The target is a reactive intermediate/imine deaminase from Paenibacillaceae, possibly one domain of the full protein: MRKQIIVTDKAPKPSGAYAQAVKLGNMVYVSGTCPFDLETGSVLAPGDVAKQTAIVLDYMKEILEEAGSSLEHVVKVTAFLDDLDGFKAYNEVYSGYFEHEPPARSTVEIVKFPPGMTVEIECIAYMDEEETGH
The binder is a nanobody, numbered here sequentially along the chain, and its first parent sequence was: QVQLVESGGGLVQAGGSLRLSCAASGFLIKKYVMAWYRQAPGKEREWVAAIEPSGGRAKYADSVKGRFTISRDNAKNTVYLQMNSLKPEDTAVYYCYVDIDKPYWGQGTQVTVSA

Folding the sequences together gives this model.
Amino acid sequence: MRKQIIVTDKAPKPSGAYAQAVKLGNMVYVSGTCPFDLETGSVLAPGDVAKQTAIVLDYMKEILEEAGSSLEHVVKVTAFLDDLDGFKAYNEVYSGYFEHEPPARSTVEIVKFPPGMTVEIECIAYMDEEETGH
Amino acid sequence: QVQLVESGGGLVQAGGSLRLSCAASGFLIKKYVMAWYRQAPGKEREWVAAIEPSGGRAKYADSVKGRFTISRDNAKNTVYLQMNSLKPEDTAVYYCYVDIDKPYWGQGTQVTVSA
């Protein structure tokens, strides 16, 4: 069994030595996903934690689907916020993506993001036995 | 039609103050994060400040933190940028911004800070 690198043009391209996600066995490990414009790499919706949460979770959904998984298969989420005073706005959007059987979650405040960025999210998901290809 | 019209720019000496206004029409600002950008000659447009719809929480670029204050008056459908302790490096065209279904920009107002 060896890792598979997940690549999609529907999420931000890696800017360094990391993949959008890595698949190993029935598990998918999704990198911290940021609210970047797919063409320019610029921060979208600066200062808007609600819109940025939606953008990031939509990108994460695309990455998971490319891997053969889905948001419903997410078991762990780690969210990084620029300011925990924005937690309510982030959480209201987040809750719309994880209504049923929500994953385990940690949310933390970090020291610094690029200018205008308010949220970055990573996750771990699984796949059903039939989706793993034997 | 979404429109953003900036005003209040001008020439000011270093250490001075200016207040920019952005009058919005075609939408209600109370529902959106509003922001300011600026662009100095020969440089890329850069984000300056943003303010949440709820009228309280604001965020700033490091280069202006402590000197600039963004505010909103939802009843007047207007956003402000109070710029204090101005420096020559603050010289730029200042743009009002909102993301609704896509980014919308004002035409900009020139701020020039002389030594």
């Amino acid at each position: 069994m060896r890792k598979q690198i997940i690549v999609t043009d529907k999420a931000p391209k890696p800017s360094g030595a990391y993949a959008q996600a890595v698949k190993l066995g029935n598990m998918v490990y999704v990198s911290g996903t940021c609210p970047f414009d797919l063409e320019t790499g610029s921060v979208l919706a600066p200062g808007d934690v609600a819109k940025q949460t939606a953008i990031v979770l939509d990108y994460m959904k695309e990455i998971l689907e490319e891997a053969g998984s889905s948001l419903e298969h997410v078991v762990k989420v780690t969210a990084f916020l620029d300011d925990l005073d924005g937690f309510k706005a982030y959480n209201e959007v987040y809750s719309g993506y994880f209504e049923h059987e929500p994953p385990a979650r940690s949310t933390v405040e970090i020291v610094k993001f690029p200018p205008g960025m308010t949220v970055e999210i990573e996750c771990i998901a699984y796949m059903d036995e039939e989706e793993t290809g034997h | 039609q979404v429109q953003l019209v900036e005003s209040g720019g001008g020439l000011v000496q270093a250490g001075g103050s200016l207040r920019l206004s952005c009058a919005a029409s075609g939408f209600l600002i109370k529902k959106y994060v509003m922001a300011w950008y600026r662009q100095a000659p020969g440089k890329e447009r850069e984000w300056v400040a943003a303010i949440e719809p709820s009228g309280g929480r604001a965020k700033y670029a490091d280069s202006v933190k402590g000197r600039f204050t963004i505010s909103r008056d939802n009843a007047k459908n207007t956003v402000y940028l109070q710029m204090n302790s101005l420096k020559p490096e603050d010289t730029a065209v200042y743009y009002c911004y909102v993301d609704i279904d896509k980014p919308y920009w004002g035409q900009g107002t020139q701020v020039t800070v002389s030594a």
The structures and the outcomes below were all computed by models, and no effect described here has been checked at the bench.

With R57K, Y97F, D99R and I100M in place, binding was predicted to fall sharply, so the parent sequence stayed as it was. R57 sits in CDR2 of the binder; its side chain hydrogen-bonded to the backbone of target D85 and rested against that residue. The other three are in CDR3: Y97 lay on target P46, D99 formed a salt bridge with target K51, and the backbone of I100 hydrogen-bonded to K51. The mutant could not be placed reliably on the target, so its new contacts are unknown. D99R set a positive charge where a negative one had faced a lysine, which may have hurt, but the four replacements were never separated.

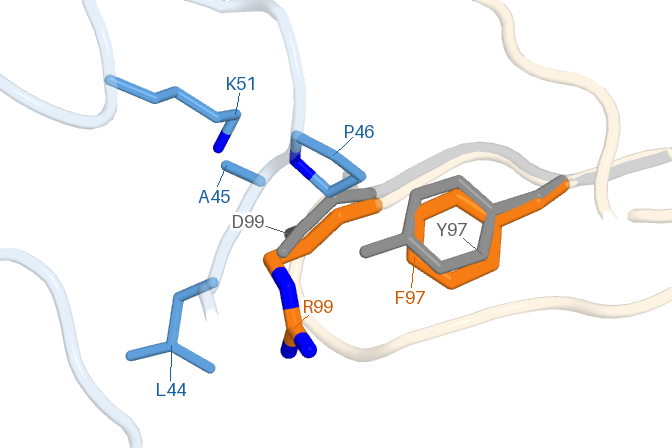
D99R and Y97F in the binder, laid onto the earlier design's pose near target L44, A45, P46 and K51; old side chains are gray, new ones orange and target residues blue. Throughout, dashed lines are the polar contacts of just the one model drawn; the text counts only contacts that most of the models share.

In the event of G56S, affinity for the target was expected to increase, and the mutant became the new parent sequence. Position 56 is in CDR2 of the binder, next to R57. Neither the original glycine nor the new serine held any lasting contact with the target, so the contacts do not explain the gain. Serine usually makes a chain less flexible than glycine does, and a steadier loop is one possible reason.

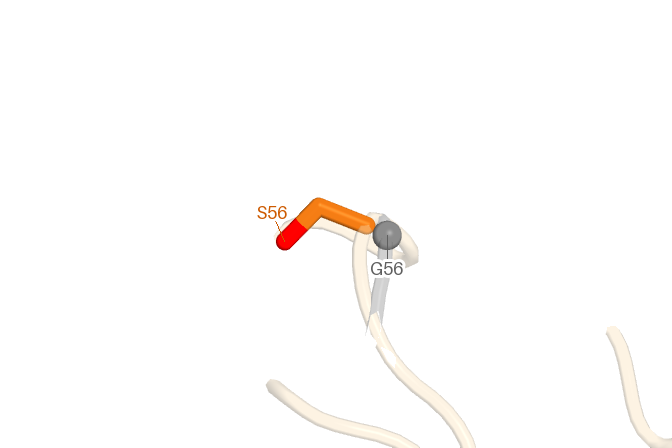
G56S in CDR2 of the binder, with no target residue close enough to be drawn.

A50N, when placed in the parent sequence, was predicted to shift binding to the target strongly in the unfavorable direction, and it was not kept. A50 is in CDR2 of the binder, where its small side chain only just reached target P46 and G47. With asparagine there, the model gave no dependable placement of the mutant. Asparagine is both larger and more polar than alanine, and there may have been little room for it beside the proline and glycine.

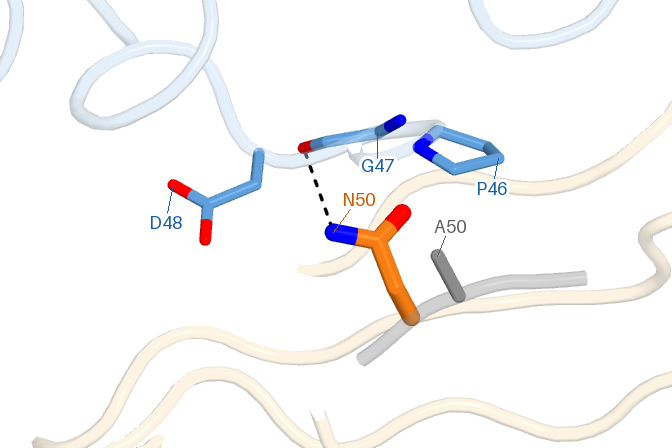
A50N in the binder, near target P46, G47 and D48.

When the binder took on A50V, its engagement with the target was likely to be badly impaired, according to the model, and A50 stayed in the parent sequence. This replacement kept the position nonpolar and added only a little bulk. V50 did lie against target G47, and binder K59 picked up a salt bridge with target D83. In exchange, Y97 in CDR3 lost its contact with target P46. The extra size at position 50 may have disturbed the fit around it, even though valine made a firmer contact of its own.

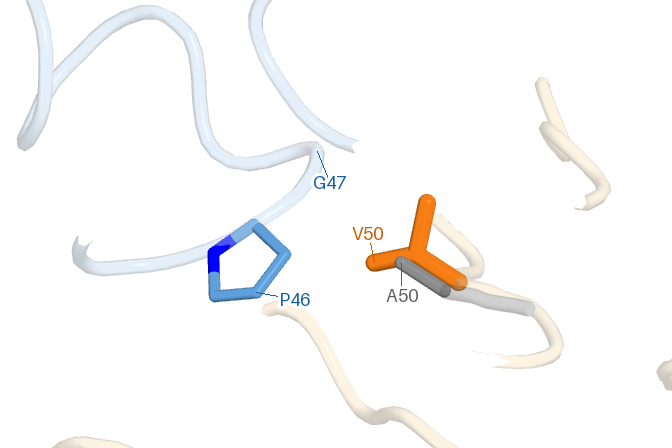
A50V in the binder, near target P46 and G47.

With V33A, K59R, Y97N and D99S in place, binding was predicted to fall steeply, and none of the four was carried forward. In the parent sequence, V33 of CDR1 sat against target D48. K59 of CDR2 made a salt bridge with target D82 and touched T118. In CDR3, Y97 covered P46, and D99 now lay against K51 without its earlier salt bridge. The mutant had no trustworthy pose. K59R preserved the positive charge, whereas Y97N gave up an aromatic ring and V33A some nonpolar surface; those losses may have mattered, but the group cannot say which did.

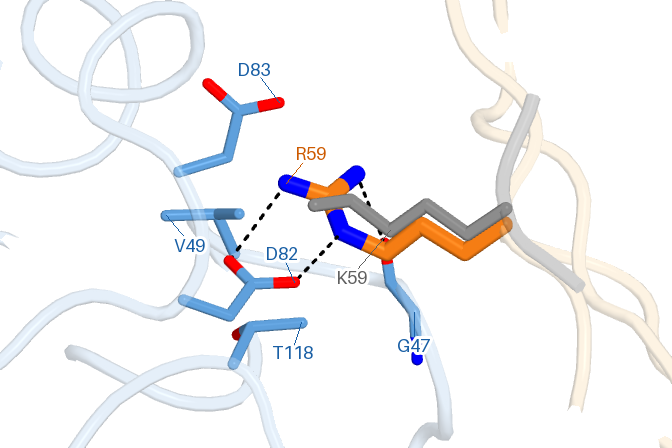
K59R in the binder, near target G47, V49, D82, D83 and T118.

In the event of D99T, affinity for the target was expected to stay about where it was, and the parent sequence kept its aspartate. Position 99 is in CDR3 of the binder. T99 still rested against target K51, as D99 had, but the backbone hydrogen bond from neighboring I100 to K51 disappeared. With the salt bridge already absent from the parent's modelled pose, removing the negative charge may have cost little.

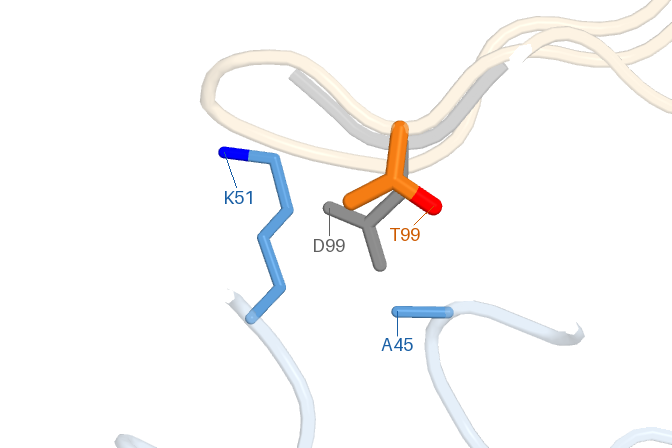
D99T in the binder, near target A45 and K51.

A50I, R57K, Y97L and I100L, when placed together in the parent sequence, were predicted to shift binding to the target heavily in the unfavorable direction, and all four were dropped. By this point binder R57 formed a salt bridge with target D83 as well as lying against D85. Y97 still covered P46, and the backbone of I100 still hydrogen-bonded to K51. No reliable pose came out for the mutant. A50I added bulk at a position where valine alone had already done poorly, which makes it a plausible contributor, though not a proven one.

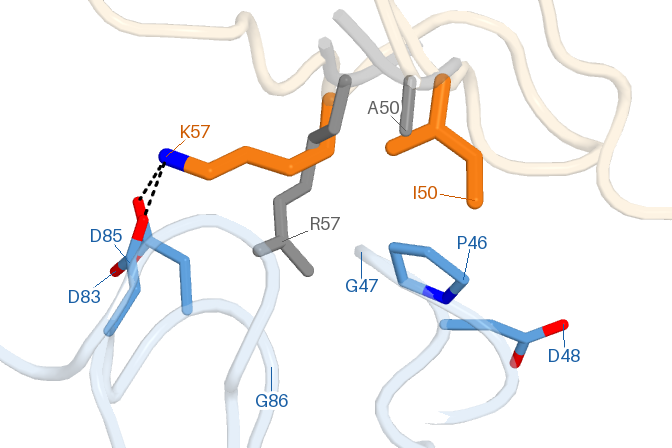
R57K and A50I in the binder, near target P46, G47, D48, D83, D85 and G86.

When the binder took on R57S, its engagement with the target was likely to be severely impaired, by the model's estimate, so the arginine stayed. In the parent sequence this CDR2 residue paired with target D83 and lay along D85. S57 held on to neither. Serine is short and uncharged, so the likeliest reason is that nothing was left at this position to answer the target's acidic residues.

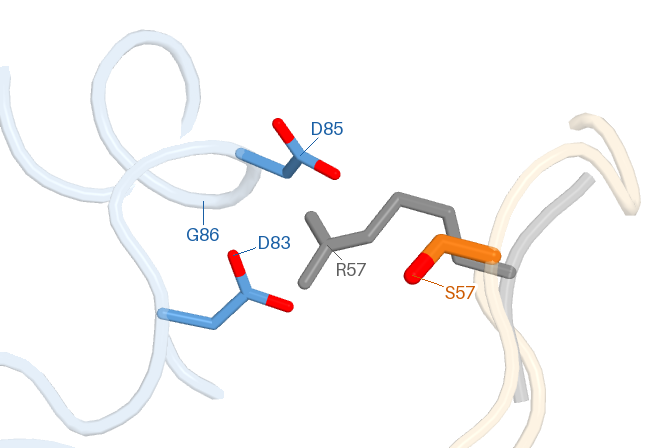
R57S in the binder, near target D83, D85 and G86.

With V33S in place, binding was predicted to fall, though not as drastically as with R57S, and the parent sequence kept its valine. In CDR1 of the binder, S33 still touched target D48 and added a hydrogen bond to it. K59 gained a salt bridge with D83, and the backbone of D99 gained a hydrogen bond to K51, while R57 lost its contact with D85. The mutant therefore looked richer in polar contacts yet was predicted to bind less well. Losing valine's nonpolar side chain may have outweighed those gains.

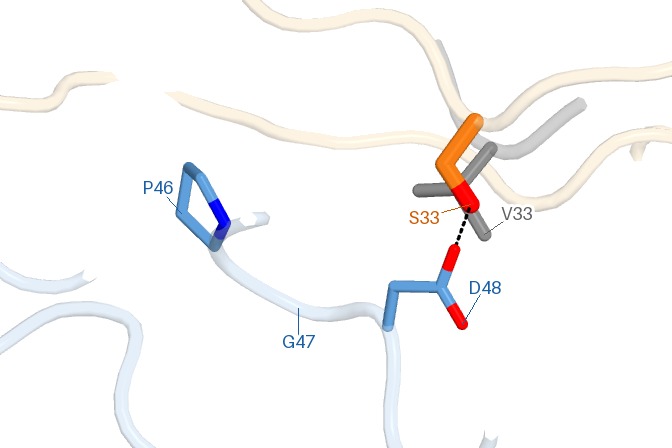
V33S in the binder, near target P46, G47 and D48.

In the event of R57N, affinity for the target was expected to decrease greatly, and the replacement was rejected. N57 made only marginal contact with target D83 and D85, where R57 had held a salt bridge with the first and lain against the second. Asparagine is polar but carries no charge and is shorter than arginine, so it was probably a poor substitute beside two aspartates.

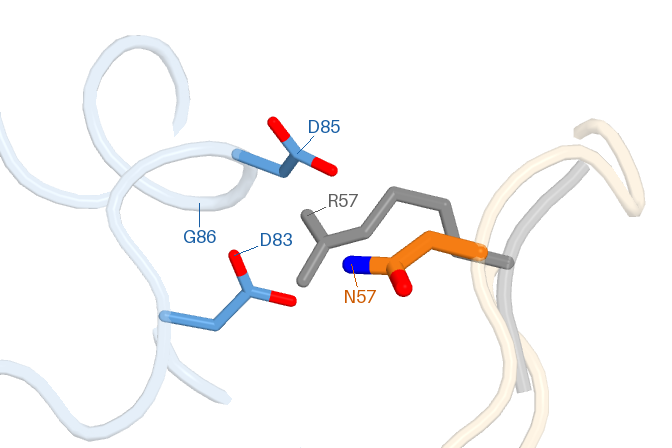
R57N in the binder, near target D83, D85 and G86.

D99Y, when placed in the parent sequence, was predicted to shift binding to the target favorably, and the mutant became the new parent sequence. In CDR3 of the binder, D99 had touched only target K51. Y99 lay across L44, A45, K51 and I55. Nearby, the side chain of Y97 gained a hydrogen bond to the backbone of A45, and P103 came to rest on L44; K59 lost its contact with T118. A large aromatic ring probably suited this mostly nonpolar patch better than a small charged group.

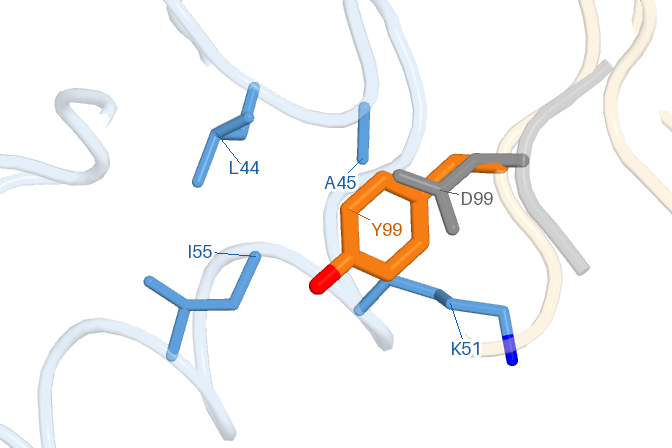
D99Y in the binder, near target L44, A45, K51 and I55.

When the binder took on Y32P, A50Q, R57L and Y97F, its engagement with the target was likely to be gravely impaired, the model indicated, and none was kept. Y32 in CDR1 had no lasting target contact, and A50 only grazed P46 and G47. R57 held D83 and D85, while Y97 covered P46 and hydrogen-bonded to the backbone of A45. The mutant could not be placed with confidence. R57L removed a positive charge and Y97F the hydroxyl needed for that hydrogen bond; either could have contributed, but the replacements came as a set.

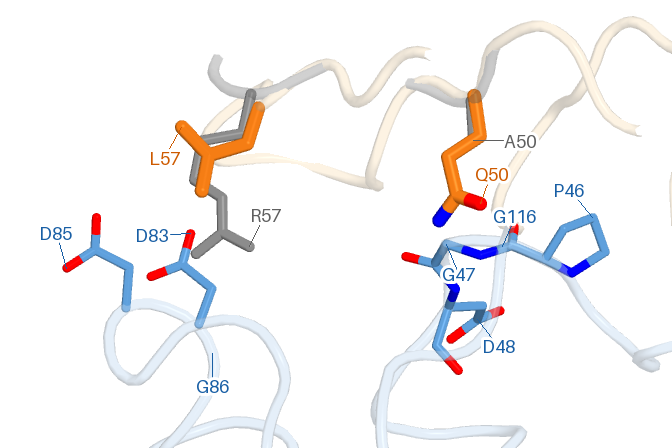
A50Q and R57L in the binder, laid onto the earlier design's pose near target P46, G47, D48, D83, D85, G86 and G116.

With I29F, Y32N, E52D and S56N in place, binding was predicted to rise, and all four passed into the parent sequence. Positions 29 and 32 are in CDR1 of the binder, 52 and 56 in CDR2. Only N32 gained a contact of its own, a hydrogen bond to target K51. The backbone of Y99 also began to hydrogen-bond to K51, while the Y99 side chain no longer lay against that lysine and I100 lost its backbone bond to it. The polar N32 may have helped, but the other three cannot be ruled out.

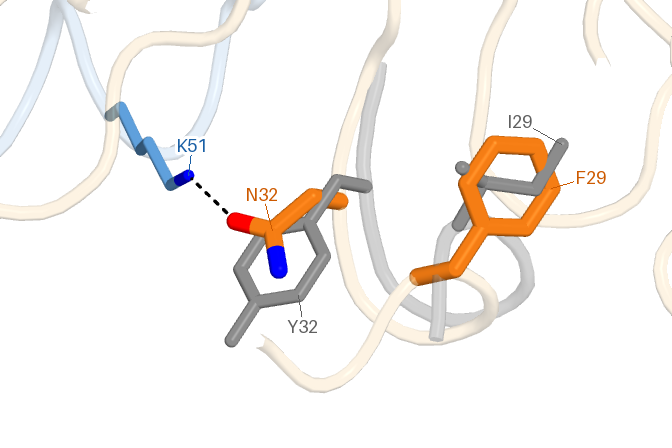
Y32N and I29F in the binder, near target K51.

In the event of A50G, affinity for the target was expected to decrease greatly, and A50 was retained. The slight contact that alanine made with target P46 and G47 vanished with glycine. Since larger valine had also done badly here, the position seems to want alanine's size: glycine may leave a gap and loosen the chain.

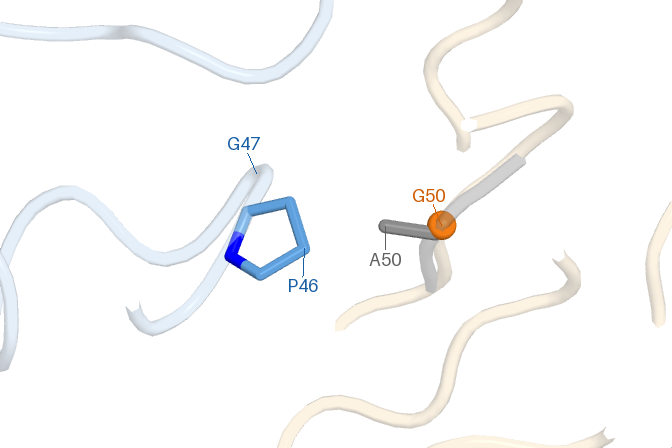
A50G in the binder, near target P46 and G47.

R57S, when placed in this newer parent sequence, was predicted to leave binding to the target about where it was, and R57 was retained. The arginine's side chain had been hydrogen-bonded to the backbone of target D85 and resting on that residue; S57 made no lasting contact, while K59 moved against G47. The same replacement had looked very damaging earlier, when R57 was modelled in a salt bridge with D83. That bridge was missing from the newer parent's pose, so there may have been less to lose.

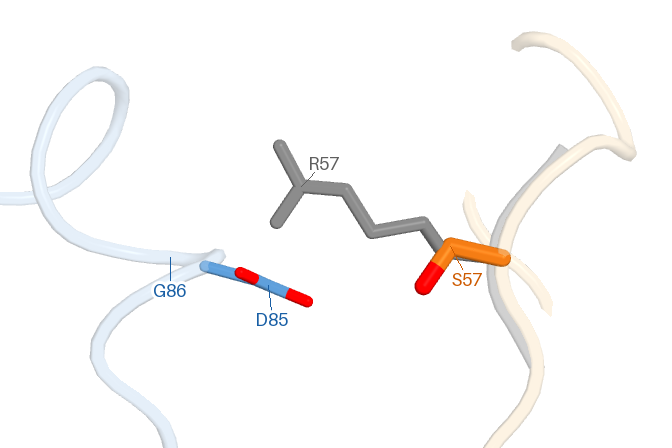
R57S in the binder, near target D85 and G86.

The best design overall was the parent sequence carrying I29F, Y32N, E52D, G56N and D99Y relative to the start, and it was predicted to bind far better than the starting nanobody: QVQLVESGGGLVQAGGSLRLSCAASGFLFKKNVMAWYRQAPGKEREWVAAIDPSGNRAKYADSVKGRFTISRDNAKNTVYLQMNSLKPEDTAVYYCYVYIDKPYWGQGTQVTVSA

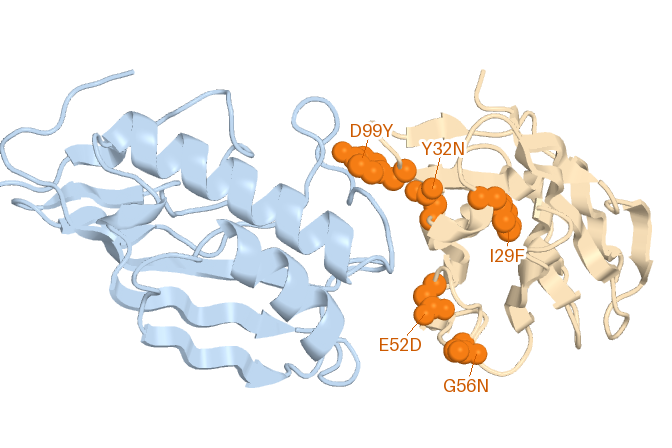
The whole final complex, with the target in pale blue, the binder in pale orange and the side chains that differ from the start as orange spheres.

For this target, the predictions favor a binder that covers the nonpolar surface around P46 and L44 and meets the charged residues beside it. Position 99 gained from a broad aromatic side chain over L44, A45 and I55. Tyrosine at 97 reached P46 and the backbone of A45, and every mutant that lost it fared badly, though always alongside other replacements. Y37 and W47 also covered P46 but were never varied.

Position 50 needs to stay alanine: glycine, valine and asparagine each failed alone. Position 33 favors a nonpolar valine against D48, since serine was worse despite its hydrogen bond.

Near D82, D83 and D85, positive side chains make sense. K59 held D82 in the final design, though its importance was never tested alone. R57 mattered greatly in the earlier parent and little in the later one, so its value depends on the surrounding sequence. D62, paired with target K112, was not varied.

At K51, a polar residue at position 32 looks useful, with the doubt that N32 arrived in company. Things to avoid are any change of size at position 50 and, more tentatively, a positive charge at position 99 facing K51. Position 56 is a reminder that a replacement can help in the predictions without touching the target at all.